User: The target is a Fido domain-containing protein from Micrococcaceae.

Target sequence: MVSPGYDSTPVDPEDATAFVDGVSFDTKLQVYEAEANAISAVQVEFMSAIGEGEITAFDLARNGVLESLHENCYSPIWKWAGKIRTREVTIGVPPEQIREQLAAEVGNIGFWVERDEMDPAWVAMTAHHRLVRVHPFVDGNGRITRLFADLLLFSLTLRYTFDWQPALESHRYFEGLREADLSLDVGMLLGAVGLIDHED

Starting minibinder: MKKNKDRLTKRDRIKIRVALNQLKQGNYTPAVKLFIAEMGLDILRQYEGMNSPRYDEVLNILLAAEARLEAAVAEVRATGKSPWKPF

Computed backbone of the complex, before any changes:
Amino acid sequence: MVSPGYDSTPVDPEDATAFVDGVSFDTKLQVYEAEANAISAVQVEFMSAIGEGEITAFDLARNGVLESLHENCYSPIWKWAGKIRTREVTIGVPPEQIREQLAAEVGNIGFWVERDEMDPAWVAMTAHHRLVRVHPFVDGNGRITRLFADLLLFSLTLRYTFDWQPALESHRYFEGLREADLSLDVGMLLGAVGLIDHED
Amino acid sequence: MKKNKDRLTKRDRIKIRVALNQLKQGNYTPAVKLFIAEMGLDILRQYEGMNSPRYDEVLNILLAAEARLEAAVAEVRATGKSPWKPF
């Protein structure tokens, strides 16, 4: 049975070779849905651990956490889950610089997390922008760095995550990323998203 | 054993809240909403039982997602196209 998505577009043959052994999909929509299921489940698990105090903002601001999130979300589907890319891409830093630049940005995030006067939404959105700019994976960079930002915001507030949907449905998300690339100011991104309140 | 109304752990209560918020947001496909709703129901069955208002809320979301999935499948079979868009 074809998934009830918008598009019955078949999986590209070259992508099919990168699926985990024993995993196959007929359509790109089926892959997208499997990825969305995994990401939603990982968000639930990590937010519950954060709410219990088992994971803090300082824990999130450690080397390897972004890779671990990527692996948790994509390892049911893709062989490349959690692995730093080795190829040049149009967007992102050269592959030989990824580990160094990722470590530098994680260090910056740790510094901002320590500062009580920093706006948690600014810290979390800046983390998203800085990490997606490095572009460390072959795919899933946007979704995983948005997940990381949501977890960081929740760890800093124990209440909020971002509502990305209005920004993603408009041109504002990509315009905000472009503006942040030029100015290092996430103000446009912050203006384009909402907040989701996880309190009763 | 339902003597303690909060047999749900703090962790499980947070999971339910997050899942409910996921269901209220995003342009998820019916299949993804079904997955999220099942995750929430699995937790609720163990602790609050099937007669709680929270269980009914998630169950109604699950049933709505099932109905939309059936309709989407029927439309795909009839036209070869789905009404759902990824963005």

All structures and outcomes here come from computed predictions, with no measured affinities behind them.

What happens on swapping the binder's valine 76 to alanine and tryptophan 84 to tyrosine?

Model: Val76, in helix 3, grazes the target's Gly5, and Trp84, in a loop, grazes its Leu29. This design is predicted to bind better and becomes the running best. Ala76 rests against target Tyr6, while Tyr84 makes no lasting contact. The smaller alanine may let helix 3 settle closer, but neither swap can be credited alone.

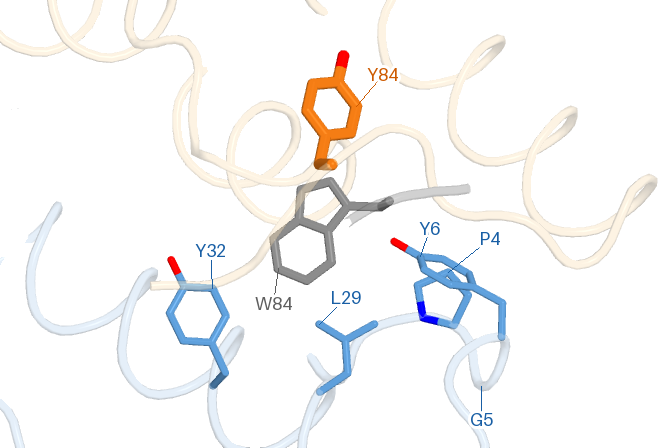
Tryptophan 84 to tyrosine, with the old side chain gray, the new one orange, and target Pro4, Gly5, Tyr6, Leu29 and Tyr32 blue. Here and below, any dashes link polar atoms that lie close in one sampled model; the text goes by what most predictions agree on, which may be fewer bonds.

User: Building on that, what about asparagine 27 to serine with phenylalanine 87 to leucine?

Model: Both loop residues meet target Gln165: Asn27 through packing and a backbone hydrogen bond, Phe87 only faintly. Predicted affinity is lower, so both swaps are dropped. Ser27's backbone bonds to target Ser3 instead, Leu87 has no steady partner, and binder Ser82 leaves target Tyr6. The new bond may not repay those losses.

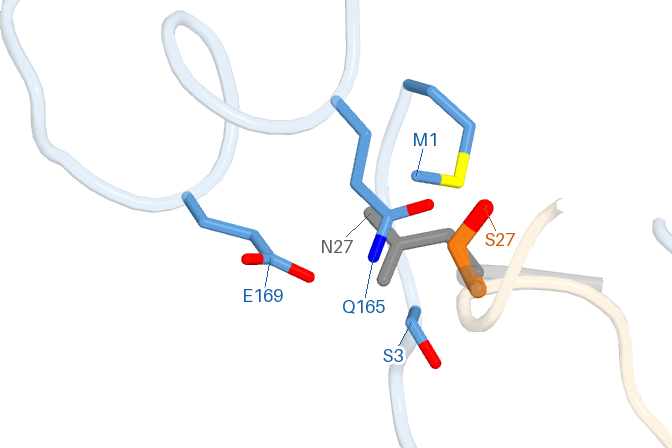
Asparagine 27 to serine, with target Met1, Ser3, Gln165 and Glu169.

User: And valine 18 to tryptophan with phenylalanine 87 to tyrosine?

Model: Val18, in helix 1, nestles against target Val44, Met47 and His198, while Phe87 brushes Gln165. The modelled interaction gets much weaker. Trp18 touches target Ser40, Gln43, Val44 and Met47, Tyr87 holds nothing, and binder Gln22 loses its hydrogen bond and packing with Ser40. The bulky indole probably crowds Gln22, though the other swap may contribute.

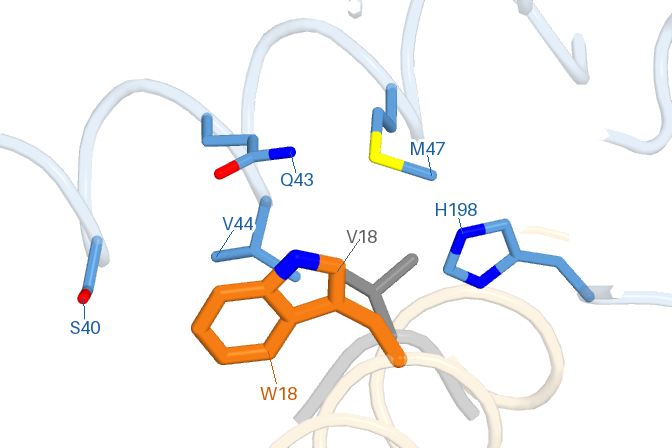
Valine 18 to tryptophan, with target Ser40, Gln43, Val44, Met47 and His198.

User: What does lysine 15 to glutamate do?

Model: Lys15, in helix 1, lies along target Val44 and Ser48 and forms a salt bridge with Glu45. The predicted effect is strongly negative. The binder can no longer be placed reliably, plausibly because reversing the charge turns attraction to Glu45 into repulsion.

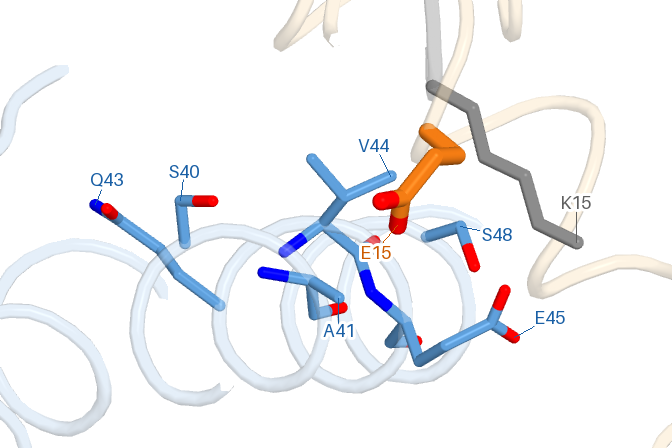
Lysine 15 to glutamate, overlaid on the earlier design's pose, with target Val44, Glu45 and Ser48.

User: How about valine 18 to methionine and phenylalanine 87 to tryptophan?

Model: Val18 occupies the patch formed by target Val44, Met47 and His198, and Phe87 skims Gln165. This design is predicted to bind far worse, with no dependable bound arrangement. Both larger replacements for Val18 fare badly, suggesting limited room, but each comes with a swap at binder position 87.

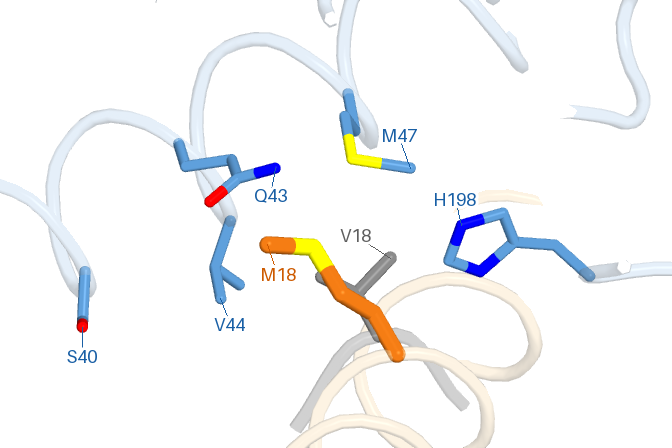
Valine 18 to methionine, with target Val44, Met47 and His198.

User: What about glutamine 22 to tyrosine with phenylalanine 35 to asparagine?

Model: Gln22, in helix 1, sits against target Ser40 and hydrogen bonds to its backbone and to Gln43. Phe35, in helix 2, covers target Asn37 and Ala41. Together the swaps are expected to reduce affinity sharply. The new contacts are too uncertain to read, but losing either the amide's bonds or the ring's packing could be responsible.

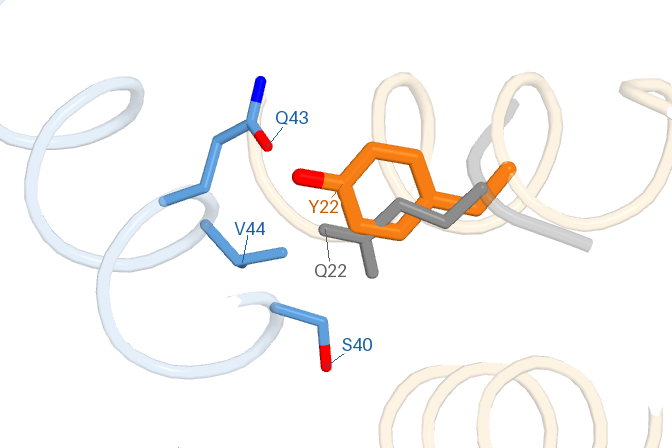
Glutamine 22 to tyrosine, with target Ser40, Gln43 and Val44.

User: And threonine 29 to arginine plus glycine 80 to tyrosine?

Model: Both sit in loops, where Thr29 touches and hydrogen bonds to target Glu33 and Gly80 has no regular partner. Predicted affinity is much lower, and no trustworthy pose emerges. Despite its complementary charge, arginine may be too long to replace threonine, or the other loop may need glycine's flexibility.

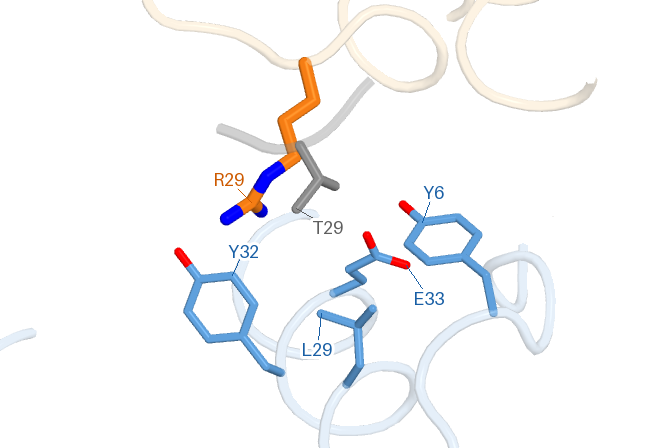
Threonine 29 to arginine, overlaid on the earlier design's pose, with target Tyr6, Leu29, Tyr32 and Glu33.

User: What follows from isoleucine 14 to threonine and glutamine 22 to threonine?

Model: Along helix 1, Ile14 leans on target Ser48 and Gly51, and Gln22 bonds to target Ser40 and Gln43. The modelled interaction becomes far weaker, leaving the binder's placement unresolved. Threonine offers less nonpolar surface than isoleucine and less reach than glutamine, so either swap could matter.

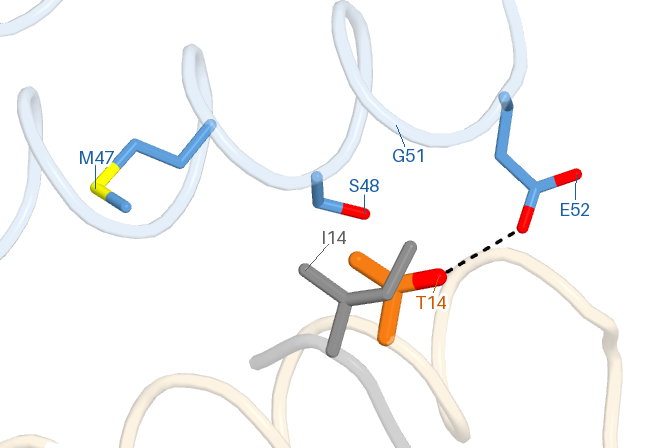
Isoleucine 14 to threonine, with target Met47, Ser48, Gly51 and Glu52.

User: How does alanine 31 to tryptophan fare?

Model: Ala31, in helix 2, lightly touches target Glu33 and Asn37. The design is predicted to bind worse. Trp31 reaches target Glu33 and Met1 through Pro4, and binder Leu69 gains target Pro4 and Tyr6, but binder Asn27 loses its backbone bond to target Gln165. Extra contact with a possibly mobile chain end may be worth little.

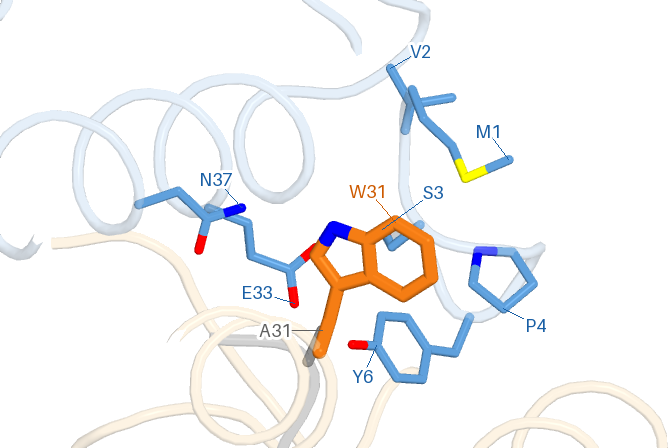
Alanine 31 to tryptophan, with target Met1 through Pro4, Glu33 and Asn37.

User: And asparagine 21 to isoleucine?

Model: Asn21, in helix 1, fits against target Ile196 and His198, hydrogen bonding to His198 and the backbone of Asp197. The swap has a large negative predicted effect, and the docking becomes unreliable. Isoleucine's side chain cannot make either bond, which likely removes a polar anchor.

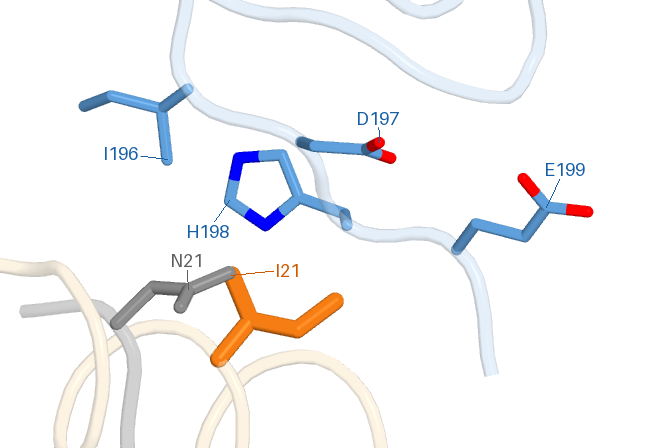
Asparagine 21 to isoleucine, overlaid on the earlier design's pose, with target Ile196, Asp197 and His198.

User: What about glutamine 25 to tyrosine?

Model: Gln25, in helix 1, makes only glancing contact with target Asp163 and Ile196. This swap is expected to enhance affinity and joins the running best. Tyr25 settles against Ile196, and its ring probably covers that nonpolar side chain better. Binder Asn27 loses its backbone bond to target Gln165 here too, so that bond appears dispensable.

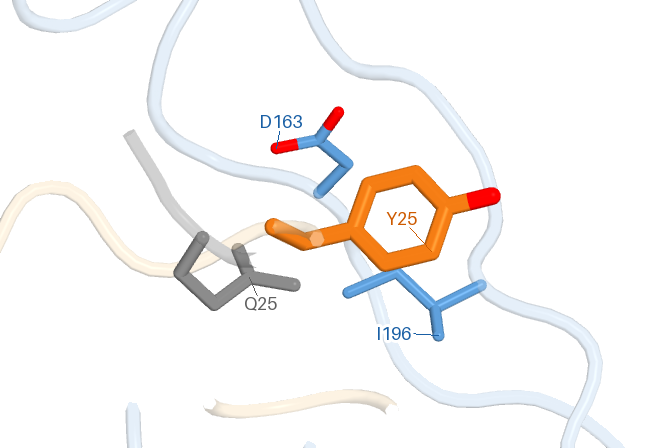
Glutamine 25 to tyrosine, with target Asp163 and Ile196.

User: With Tyr25 in place, what does arginine 77 to lysine do?

Model: Arg77, in helix 3, has no persistent contact with the target. Predicted affinity is about the same, so arginine stays. Lysine also makes no contact and keeps the charge, which may explain the indifference.

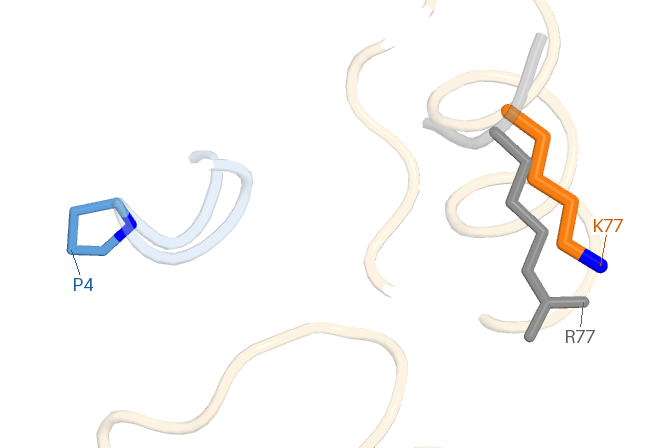
Arginine 77 to lysine, with target Pro4.

User: And glutamine 46 to glutamate?

Model: Gln46, in helix 2, lies away from the target. The modelled interaction gets weaker. Glu46 also finds no partner, while binder Ala72 gains contact with target Tyr6. The contacts do not explain the result, though added negative charge might be unwelcome with this acidic target.

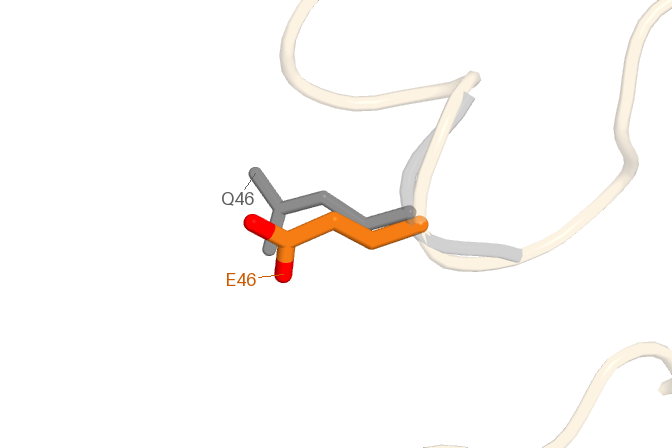
Glutamine 46 to glutamate, with no target residue near enough to draw.

User: How about serine 82 to isoleucine?

Model: Ser82, in a loop, rests on target Tyr6. The predicted effect is neutral, and serine is kept. Ile82 touches both Tyr6 and Leu29 of the target, suggesting that more nonpolar contact here adds little.

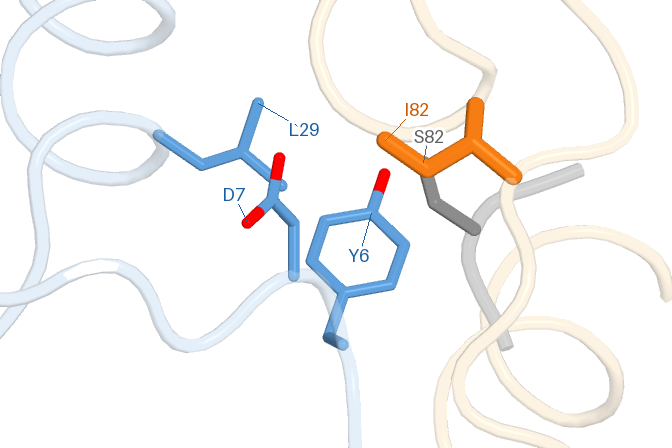
Serine 82 to isoleucine, with target Tyr6, Asp7 and Leu29.

User: What about valine 58 to alanine?

Model: Val58, in helix 3, does not engage the target. The design is predicted to bind about as well, so the running best stands. Ala58 is equally remote, and the fold presumably tolerates the smaller side chain.

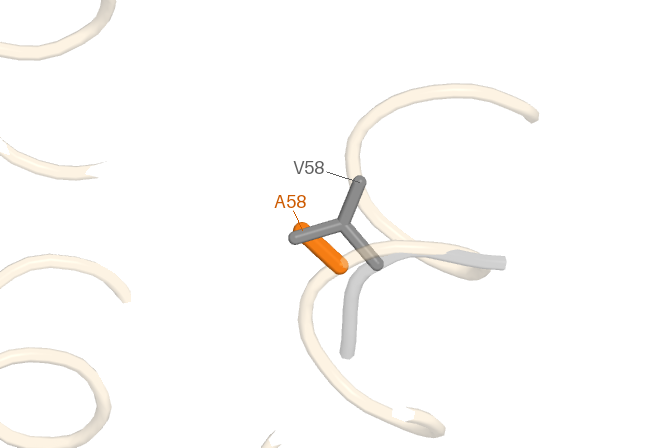
Valine 58 to alanine, with no target residue within drawing range.

User: And lysine 81 to valine?

Model: Lys81, in a loop, brushes target Gly5 and Tyr6. Expected affinity hardly changes, and the swap is not kept. Val81 still grazes Tyr6, while binder Tyr84 gains target Leu29 and Tyr32. Again, extra packing by this loop seems to matter little.

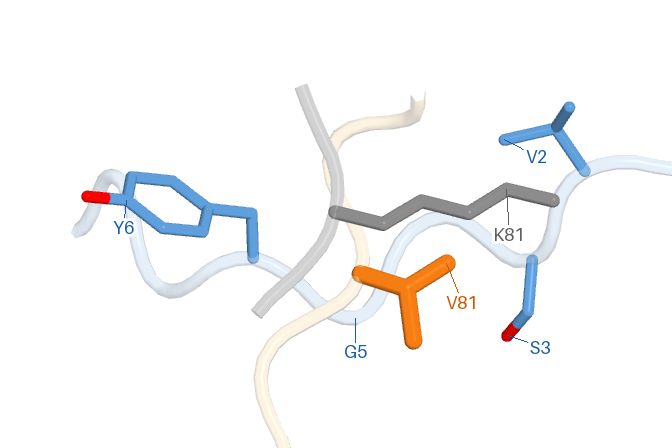
Lysine 81 to valine, with target Val2, Ser3, Gly5 and Tyr6.

User: What happens with phenylalanine 35 to leucine?

Model: Phe35, in helix 2, spans target Asn37 and Ala41. Predicted affinity is far lower. Leu35 keeps only Asn37, the binder shifts, and its Met39 also loses Ala41. Binder Arg11, Tyr28 and Val32 pick up target Ala49, Ser40 and Asn37, respectively, without compensating. The broad, flat ring probably seats helix 2 in a way leucine cannot.

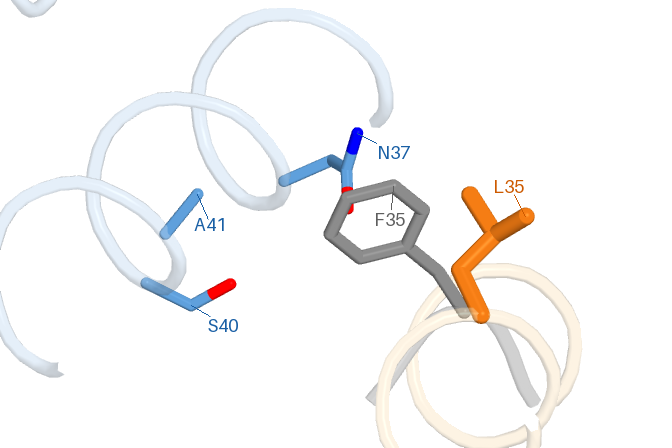
Phenylalanine 35 to leucine, with target Asn37, Ser40 and Ala41.

User: Which design is best overall, and what does this target want?

Model: The best carries valine 76 to alanine, tryptophan 84 to tyrosine and glutamine 25 to tyrosine. It is predicted to bind far better than the start, with a confidently modelled interface.

Final sequence: MKKNKDRLTKRDRIKIRVALNQLKYGNYTPAVKLFIAEMGLDILRQYEGMNSPRYDEVLNILLAAEARLEAAVAEARATGKSPYKPF

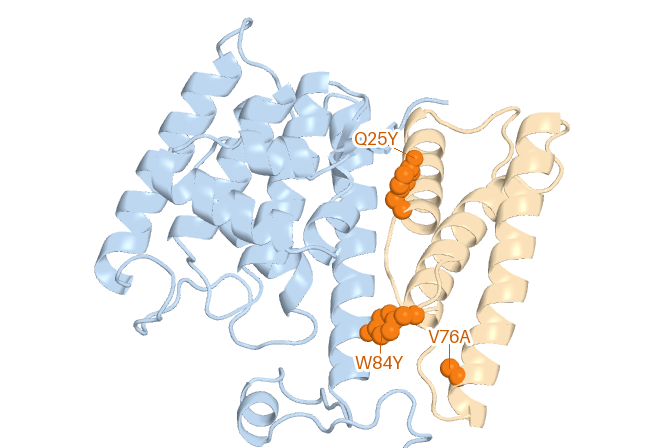
The whole final complex, with the target pale blue, the binder pale orange and the side chains that differ from the start as orange spheres.

The predictions favor an interface carried by binder helices 1 and 2. On helix 1, they favor a positive Lys15 opposite target Glu45, a hydrogen-bonding Asn21 for target Asp197 and His198, and an aromatic Tyr25 over target Ile196. On helix 2, they favor Phe35's ring across target Asn37 and Ala41.

Paired swaps give more tentative support to nonpolar Ile14 against target Ser48 and Gly51, compact Val18 against target Val44 and Met47, and hydrogen bonds from Gln22 to target Ser40 and Gln43 and from Thr29 to target Glu33. The same caution applies to small Ala76 beside target Tyr6. Binder Arg11 and Arg17 form modelled salt bridges with target Glu54 and Asp200, though no swap tests them.

The predictions disfavor negative charge at binder positions 15 and 46, tryptophan at 31, loss of the amide at 21 or the ring at 35, and probably bulk at 18. Additional contacts alone do not ensure higher predicted affinity.